The target is an aminopeptidase from Photobacterium, possibly a single domain of it.

Target sequence: MTAASETHFGVRELDNEQGCLHLQTPDFDYDSFADVAQALVTVLGASVVEKEANADLHIWLIDFEGCRMMLKGEHYSAAMWLELLSRDDSDTLAFLASWLNKLTQ

Starting antibody Fv, with heavy (H:) and light (L:) chains each numbered sequentially: VH: QVQLVQSGAEVKKPGASVKVSCKGSGYFSLPDNIHWVRQAPGQRLEWIGEIFLAGLLIKYNQKFKGRVTLTVDISASTAYMELSSLRSEDTAVYYCARSTPRVPLDIWGQGTLVTVSS VL: DVVMTQSPLSLPVTPGEPASISCRSSQSLLAQYGYQYLNWYLQKPGQSPQLLIYGASNRASGVPDRFSGSGSGTDFTLKISRVEAEDVGVYYCMQDFQVPFTFGQGTKVEIK

Predicted structure:
Amino acid sequence: MTAASETHFGVRELDNEQGCLHLQTPDFDYDSFADVAQALVTVLGASVVEKEANADLHIWLIDFEGCRMMLKGEHYSAAMWLELLSRDDSDTLAFLASWLNKLTQ
Amino acid sequence: QVQLVQSGAEVKKPGASVKVSCKGSGYFSLPDNIHWVRQAPGQRLEWIGEIFLAGLLIKYNQKFKGRVTLTVDISASTAYMELSSLRSEDTAVYYCARSTPRVPLDIWGQGTLVTVSS
Amino acid sequence: DVVMTQSPLSLPVTPGEPASISCRSSQSLLAQYGYQYLNWYLQKPGQSPQLLIYGASNRASGVPDRFSGSGSGTDFTLKISRVEAEDVGVYYCMQDFQVPFTFGQGTKVEIK
Repeated sequence: MTAASETHFGVRELDNEQGCLHLQTPDFDYDSFADVAQALVTVLGASVVEKEANADLHIWLIDFEGCRMMLKGEHYSAAMWLELLSRDDSDTLAFLASWLNKLTQ
Repeated sequence: QVQLVQSGAEVKKPGASVKVSCKGSGYFSLPDNIHWVRQAPGQRLEWIGEIFLAGLLIKYNQKFKGRVTLTVDISASTAYMELSSLRSEDTAVYYCARSTPRVPLDIWGQGTLVTVSS
Repeated sequence: DVVMTQSPLSLPVTPGEPASISCRSSQSLLAQYGYQYLNWYLQKPGQSPQLLIYGASNRASGVPDRFSGSGSGTDFTLKISRVEAEDVGVYYCMQDFQVPFTFGQGTKVEIK
């Protein structure tokens, strides 16, 4: 068994119209989001630029190979997704979806 | 700026093992992975396997399974390929190469000639 | 294994003229979300391979814009719009979609 199968990251849905890649992740709450999010950022080969939170969401600005996007987590539903800053970057989400699927095969 | 520097040429007898090192200088990111590729004289490039730098995932070409072991020492920024039960047809230049998630095998080591002769 | 077949295997060129190399895969390299796992490398005489094109059509950093890649599914092409003397060497296509990752036979480009 590979360590990648133990991380439990995957693709739930790629929504091109909204510019969002919804992820399959380990469960998390408001306090544990940071551990799960950091693990994901490491798997993606991205870096964290800025971290913010409000009452409803965690929002991390991340950089993937020069493409900046938001990594969002909602603790209520334990939902996590990547969200584009620019519609011009839609190919990057599609790539990340393909890459996550490749890692888990 | 990453560079990959490999260990020097080796001469081995059939049945022996060889361990080739691949040391990264500069940034050696955990999400990157190291591939091993060989090229026998006059032949095409042949992929041996890959290892993510944290050792989280290792994939082998089935052709070499049982004879090849890939490892990494993060603190030394060094990846290793060990090939056992050597035969004359294993004579080749062995390369390590780095991939990022999007950019495959974009940085290559200088190659290590392994000669297997009786 | 995915078999990669290049043509031609030898390509003598005149500097300033265009050149084209074909690569065919035995299976589609088109992923579910549209990415194509086809890459091109150049191995100059006495050197390690260097990446030219990744994802079928993306130029790697530092690669001149006279190099371009195209194709889809199982048929791919590398084009050099105006060959220069420094472009000599062996060109390989490579797929990284399915393990084991595999290379074509190589196309030797040389000045005639």

All structures here are predicted, and every binding outcome is computed from them rather than measured.

## Mutant 1: H:G55L

H:G55L, in CDR-H2, is predicted to strengthen binding. H:Gly55 has no side chain and makes no consistent contact, whereas H:Leu55 rests against Val43 in one of the target's helices. Leucine and valine are both nonpolar, so the gain probably comes from shielding their surfaces from water. This mutant replaces the starting design as the baseline.

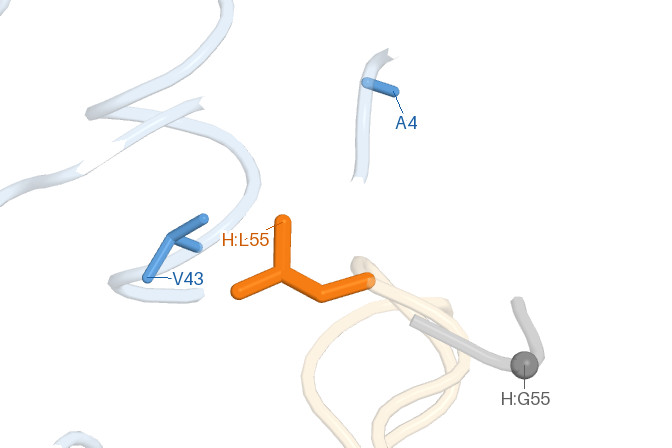
H:G55L near target Ala4 and Val43, with the previous binder overlaid on the new pose; close-ups show the old side chain in gray, the new one in orange and target residues in blue. In every panel, a dashed line is a polar contact in that particular model; the text goes by what most predictions agree on, which may be fewer bonds.

## Mutant 2: L:Y33F

In CDR-L1, L:Y33F gives a predicted loss. L:Tyr33 lies against target Val11, Leu14, Ala94 and Ala97, and phenylalanine keeps the same partners. The only chemical difference is the missing hydroxyl, and the contacts do not reveal why it matters here. The baseline keeps tyrosine.

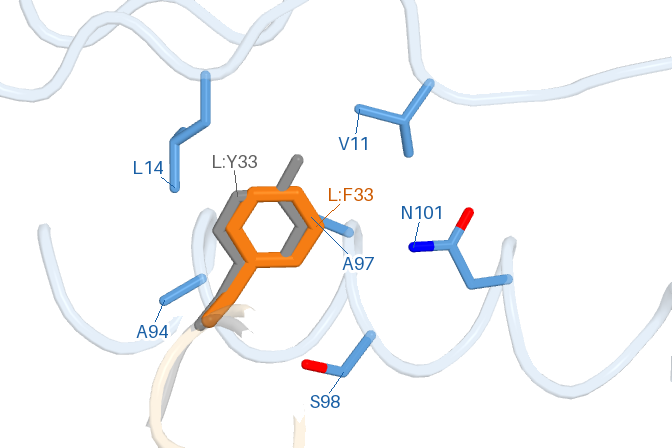
L:Y33F among target Val11, Leu14, Ala94, Ala97, Ser98 and Asn101.

## Mutant 3: H:R102P

The CDR-H3 mutation H:R102P is expected to reduce affinity sharply. H:Arg102 forms a salt bridge with Glu65 in a target loop and presses against both that residue and Phe95. With proline, the binder cannot be placed reliably on the target, so its contacts are unknown. Proline has neither arginine's charge nor its reach, and it restricts the backbone; any of these could contribute. Arginine stays.

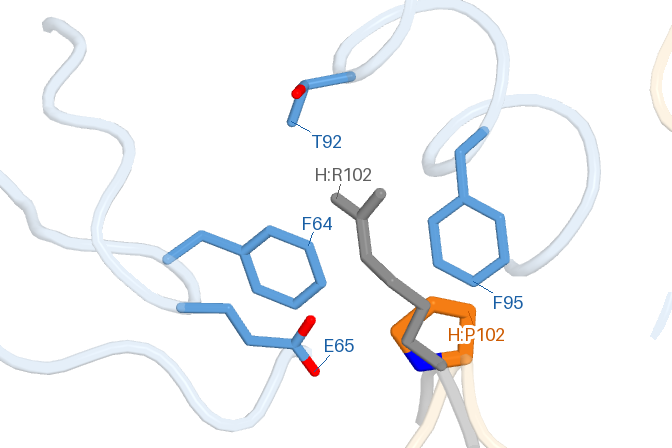
H:R102P overlaid on the baseline pose, with target Phe64, Glu65, Thr92 and Phe95.

## Mutant 4: L:A31D

L:A31D brings a predicted gain in CDR-L1. Where L:Ala31 only grazes target Ser98, L:Asp31 forms a hydrogen bond with it. Elsewhere, H:Pro31 picks up target Leu44 and L:Tyr33 picks up Asn101, while H:Pro101 loses a backbone hydrogen bond to Trp99. A carboxylate is a good acceptor for a serine hydroxyl, which plausibly explains the benefit, though the surrounding adjustments may share in it. The mutation joins H:G55L in the baseline.

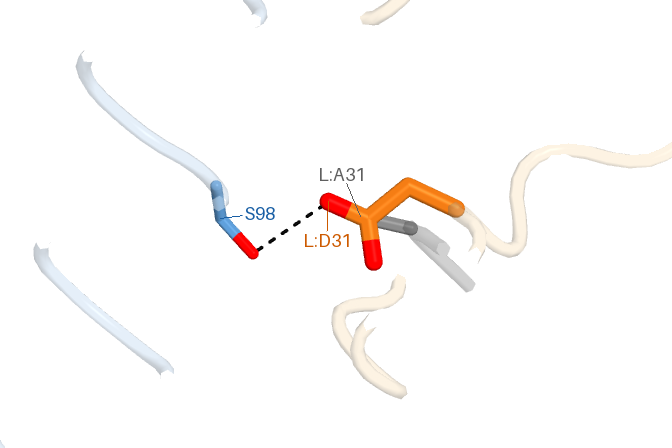
L:A31D beside target Ser98.

## Mutant 5: H:P101L

H:P101L, in CDR-H3, is predicted to be harmless, with no clear benefit. H:Pro101 sits against target Trp99, and leucine extends that contact to Leu44, Phe64 and Phe95. The extra nonpolar contact may be offset by the loss of proline's rigidity. Touching more residues does not by itself improve a design, and the baseline retains proline.

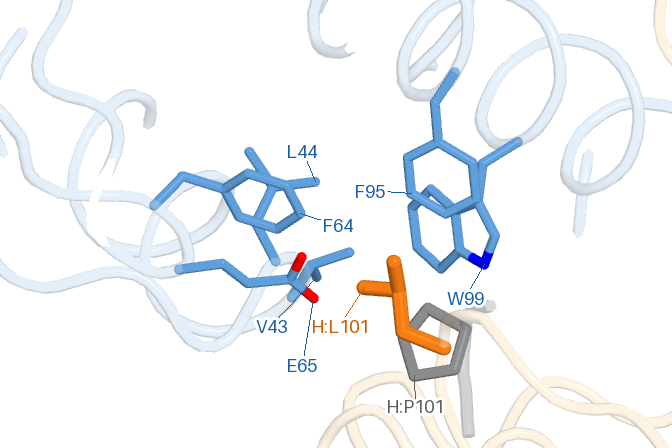
H:P101L with target Val43, Leu44, Phe64, Glu65, Phe95 and Trp99.

## Mutant 6: H:A54M

A large predicted loss follows from H:A54M in CDR-H2. Both alanine and methionine touch target Val43, but with methionine present, H:Phe52 and H:Leu55 lose their hold on it, and H:Pro31 parts from Leu44. New CDR-H3 contacts with target Phe64 and Glu65 do not compensate. The longer side chain seems to crowd its neighbors away from the helix, so alanine is kept.

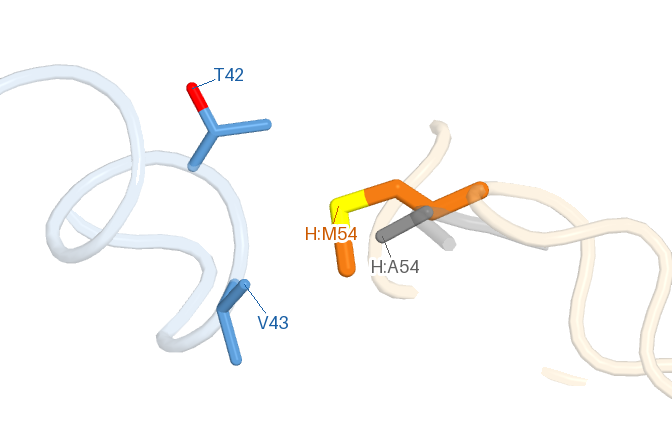
H:A54M next to target Thr42 and Val43.

## Mutant 7: H:K59D

Reversing a CDR-H2 charge with H:K59D is predicted to weaken binding. H:Lys59 donates a hydrogen bond to the backbone of target Lys102, while H:Asp59 finds no lasting partner. The binder also shifts: H:Phe52 leaves target Val43 and Trp99, H:Pro31 leaves Leu44, and CDR-H3 gains contacts with Phe64 and Glu65. Aspartate is short and cannot donate that bond, which may remove a tether that sets the pose. The mutation is dropped.

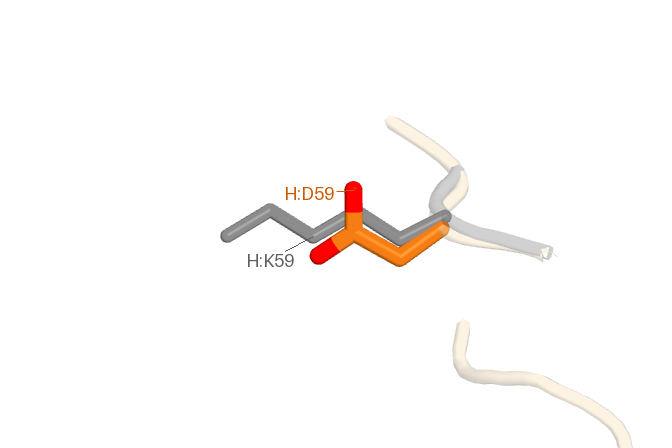
H:K59D with the previous binder overlaid on the new pose and no target residue near enough to draw.

## Mutant 8: L:D96Y

L:D96Y, in CDR-L3, is predicted to be harmful. L:Asp96 holds target Lys102 through a salt bridge and a backbone hydrogen bond, and tyrosine makes no stable contact in its place. L:Phe97 gains a backbone hydrogen bond to that lysine, but L:Phe101 loses touch with it. The likely cost is the missing charge pair, which a neutral ring cannot supply. Aspartate remains.

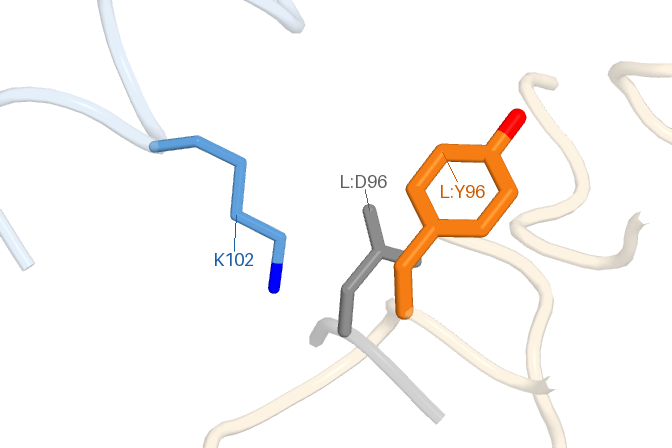
L:D96Y and target Lys102.

## Mutant 9: H:F52P

Back in CDR-H2, H:F52P is expected to reduce affinity greatly. The ring of H:Phe52 spans target Val43, Trp99 and Leu103, a hydrophobic patch on helices, and proline engages none of them. L:Phe101 also loses target Lys102, although H:Pro101 regains its backbone hydrogen bond to Trp99. Proline is probably too small to cover the patch and may distort the loop as well. The baseline is unchanged.

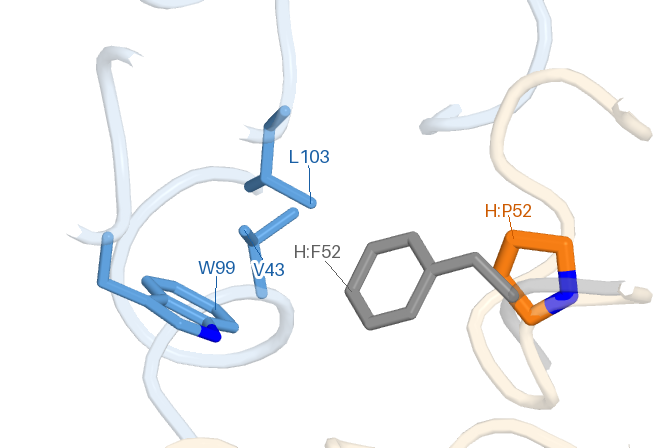
H:F52P facing target Val43, Trp99 and Leu103.

## Mutant 10: H:P31S

H:P31S, in CDR-H1, is predicted to be helpful. H:Pro31 leans on target Leu44 and Gly45, whereas serine only brushes Thr42, Val43, Leu44, Gly45 and Trp99. These lighter contacts do not explain the gain, though a more flexible backbone might let the loop settle with less strain. Serine is carried forward into the baseline.

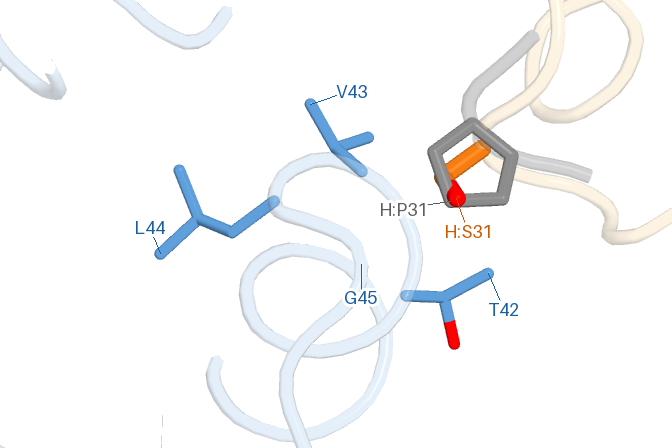
H:P31S alongside target Thr42, Val43, Leu44 and Gly45.

## Mutant 11: H:L55N

With H:L55N, the predicted loss is large. H:Leu55 sits against target Val43, but asparagine gives this up for marginal contact with Ala4, Ser5 and Leu103. H:Phe52 also loses target Val43 and Trp99, and L:Asp96 loses its backbone hydrogen bond to Lys102, despite gains at H:Pro101 and L:Tyr33. Leucine outperforms both glycine and the similarly sized but polar asparagine, suggesting that this position needs nonpolar bulk. Leucine stays.

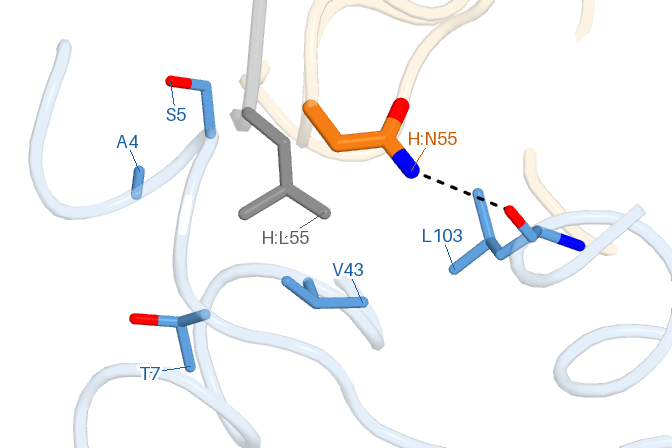
H:L55N with target Ala4, Ser5, Thr7, Val43 and Leu103.

## Mutant 12: H:N33T

The CDR-H1 mutation H:N33T is expected to enhance affinity. Asparagine and threonine each just skim target Trp99, so the contacts leave the improvement unexplained. Threonine's branched, less polar side chain may suit the local shape of the binder better. This mutant becomes the baseline.

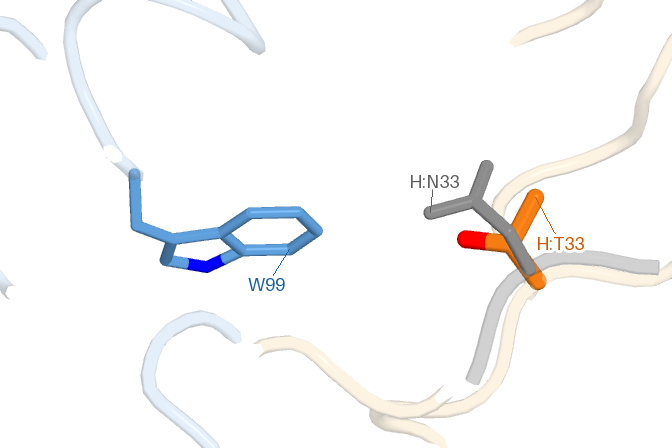
H:N33T near target Trp99.

## Mutant 13: L:F97Y

L:F97Y, in CDR-L3, leaves predicted binding about the same. Either ring makes only glancing contact with Gln105 at the end of the target chain, and the added hydroxyl appears to find no partner. Phenylalanine is retained.

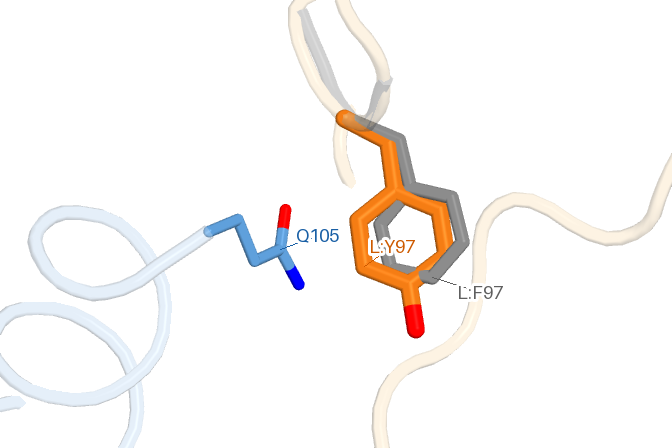
L:F97Y beside target Gln105.

## Mutant 14: L:Y33F

On the current baseline, L:Y33F is predicted to be neutral. Tyrosine and phenylalanine both lie against target Val11, Leu14, Ala97, Ser98 and Asn101. The same mutation gives a predicted loss in mutant 2, where the ring has somewhat different partners, so the hydroxyl's value may depend on the rest of the design. Tyrosine stays in place.

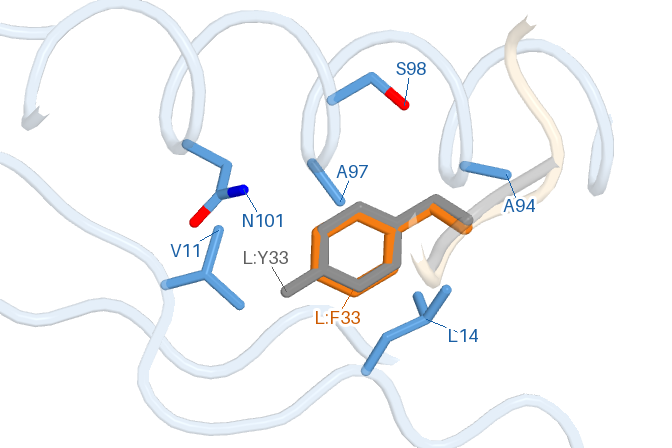
L:Y33F surrounded by target Val11, Leu14, Ala94, Ala97, Ser98 and Asn101.

## Mutant 15: L:F97E

L:F97E is predicted to weaken binding. Glutamate trades a faint contact with target Gln105 for a salt bridge and a backbone hydrogen bond to Lys102, so the contacts alone do not account for the loss. Since phenylalanine and tyrosine fare alike, an aromatic ring may support the loop, or another negative charge beside L:Asp96 may be costly. The mutation is set aside.

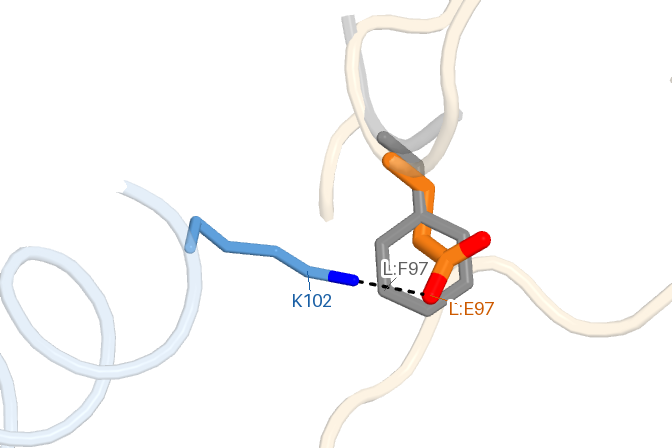
L:F97E with target Lys102.

## Mutant 16: H:R102K

H:R102K produces a predicted loss. Like arginine, lysine touches target Glu65 and Phe95 and forms the salt bridge with Glu65, so the partners do not distinguish them. Arginine's flat guanidinium group may offer better hydrogen-bond geometry and a broader surface. The loss is milder than with proline, consistent with a long, positive side chain doing part of the job. The baseline keeps arginine.

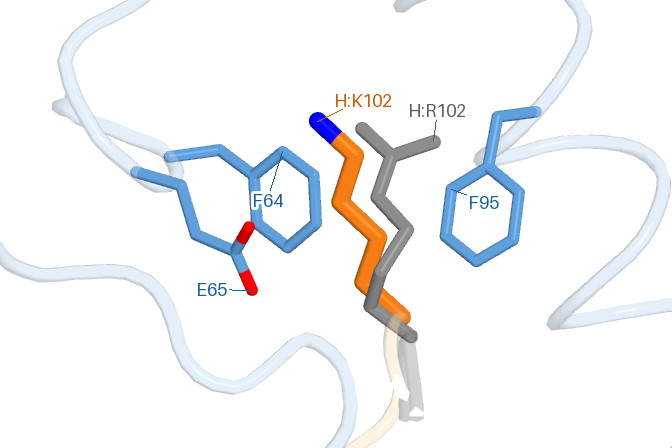
H:R102K near target Phe64, Glu65 and Phe95.

## Mutant 17: L:D31T

L:D31T is expected to reduce affinity. Threonine preserves the hydrogen bond to target Ser98 and adds close contact with it. L:Tyr33 also gains target Ala94, while L:Tyr37 gains Ser98 and a hydrogen bond to the backbone of Trp99. These additions do not explain a loss. Aspartate does better than both alanine and threonine, which suggests that its charge matters beyond simply making a hydrogen bond, and it is kept.

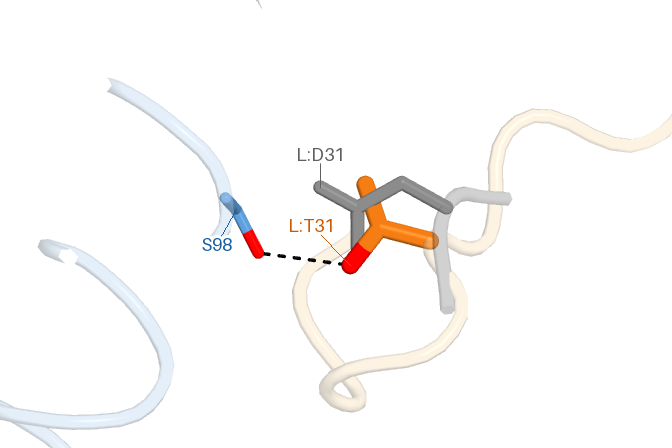
L:D31T next to target Ser98.

## The resulting design

The best design overall is mutant 12, which carries H:P31S+H:N33T+H:G55L+L:A31D. It shows a large predicted gain over the start, and its interface is modeled with confidence.

Final sequence: VH: QVQLVQSGAEVKKPGASVKVSCKGSGYFSLSDTIHWVRQAPGQRLEWIGEIFLALLLIKYNQKFKGRVTLTVDISASTAYMELSSLRSEDTAVYYCARSTPRVPLDIWGQGTLVTVSS VL: DVVMTQSPLSLPVTPGEPASISCRSSQSLLDQYGYQYLNWYLQKPGQSPQLLIYGASNRASGVPDRFSGSGSGTDFTLKISRVEAEDVGVYYCMQDFQVPFTFGQGTKVEIK

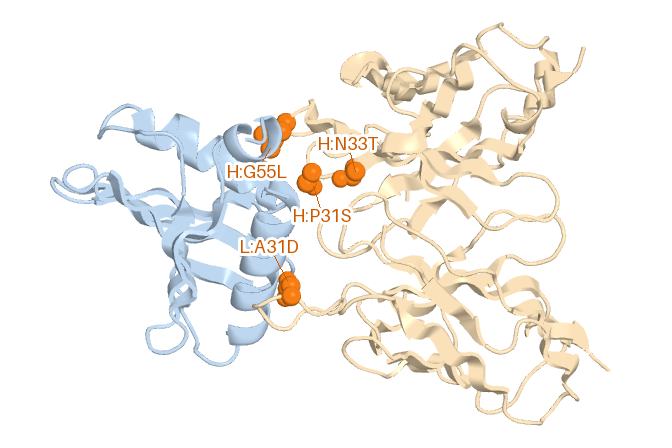
The whole final complex, with the target in pale blue, the binder in pale orange and the side chains that differ from the start as orange spheres.

## What this target wants

The predictions favor a closely fitted hydrophobic CDR-H2 over target Val43, Trp99 and Leu103. That means an aromatic ring at H:Phe52, a small side chain at H:Ala54 and nonpolar bulk at H:Leu55, which also reaches target Thr7 in the final model. On the light chain, L:Tyr33 covers the patch around target Val11, Leu14 and Ala97, where phenylalanine does as well only in the later background.

The preferred polar partners are specific: H:Arg102 for target Glu65, L:Asp96 for the charge of Lys102, H:Lys59 for that lysine's backbone, and L:Asp31 for Ser98. The small hydroxyl-bearing H:Ser31 and H:Thr33 are also favored, as is a ring at L:Phe97, although all of them touch the target only lightly.

The predictions argue against proline in place of H:Phe52 or H:Arg102, extra bulk at H:Ala54, a polar replacement for H:Leu55, and removing or reversing the charges above. They also give little reason to chase contacts for their own sake, since a mutant can keep every partner, or add a salt bridge, and still be expected to bind more weakly.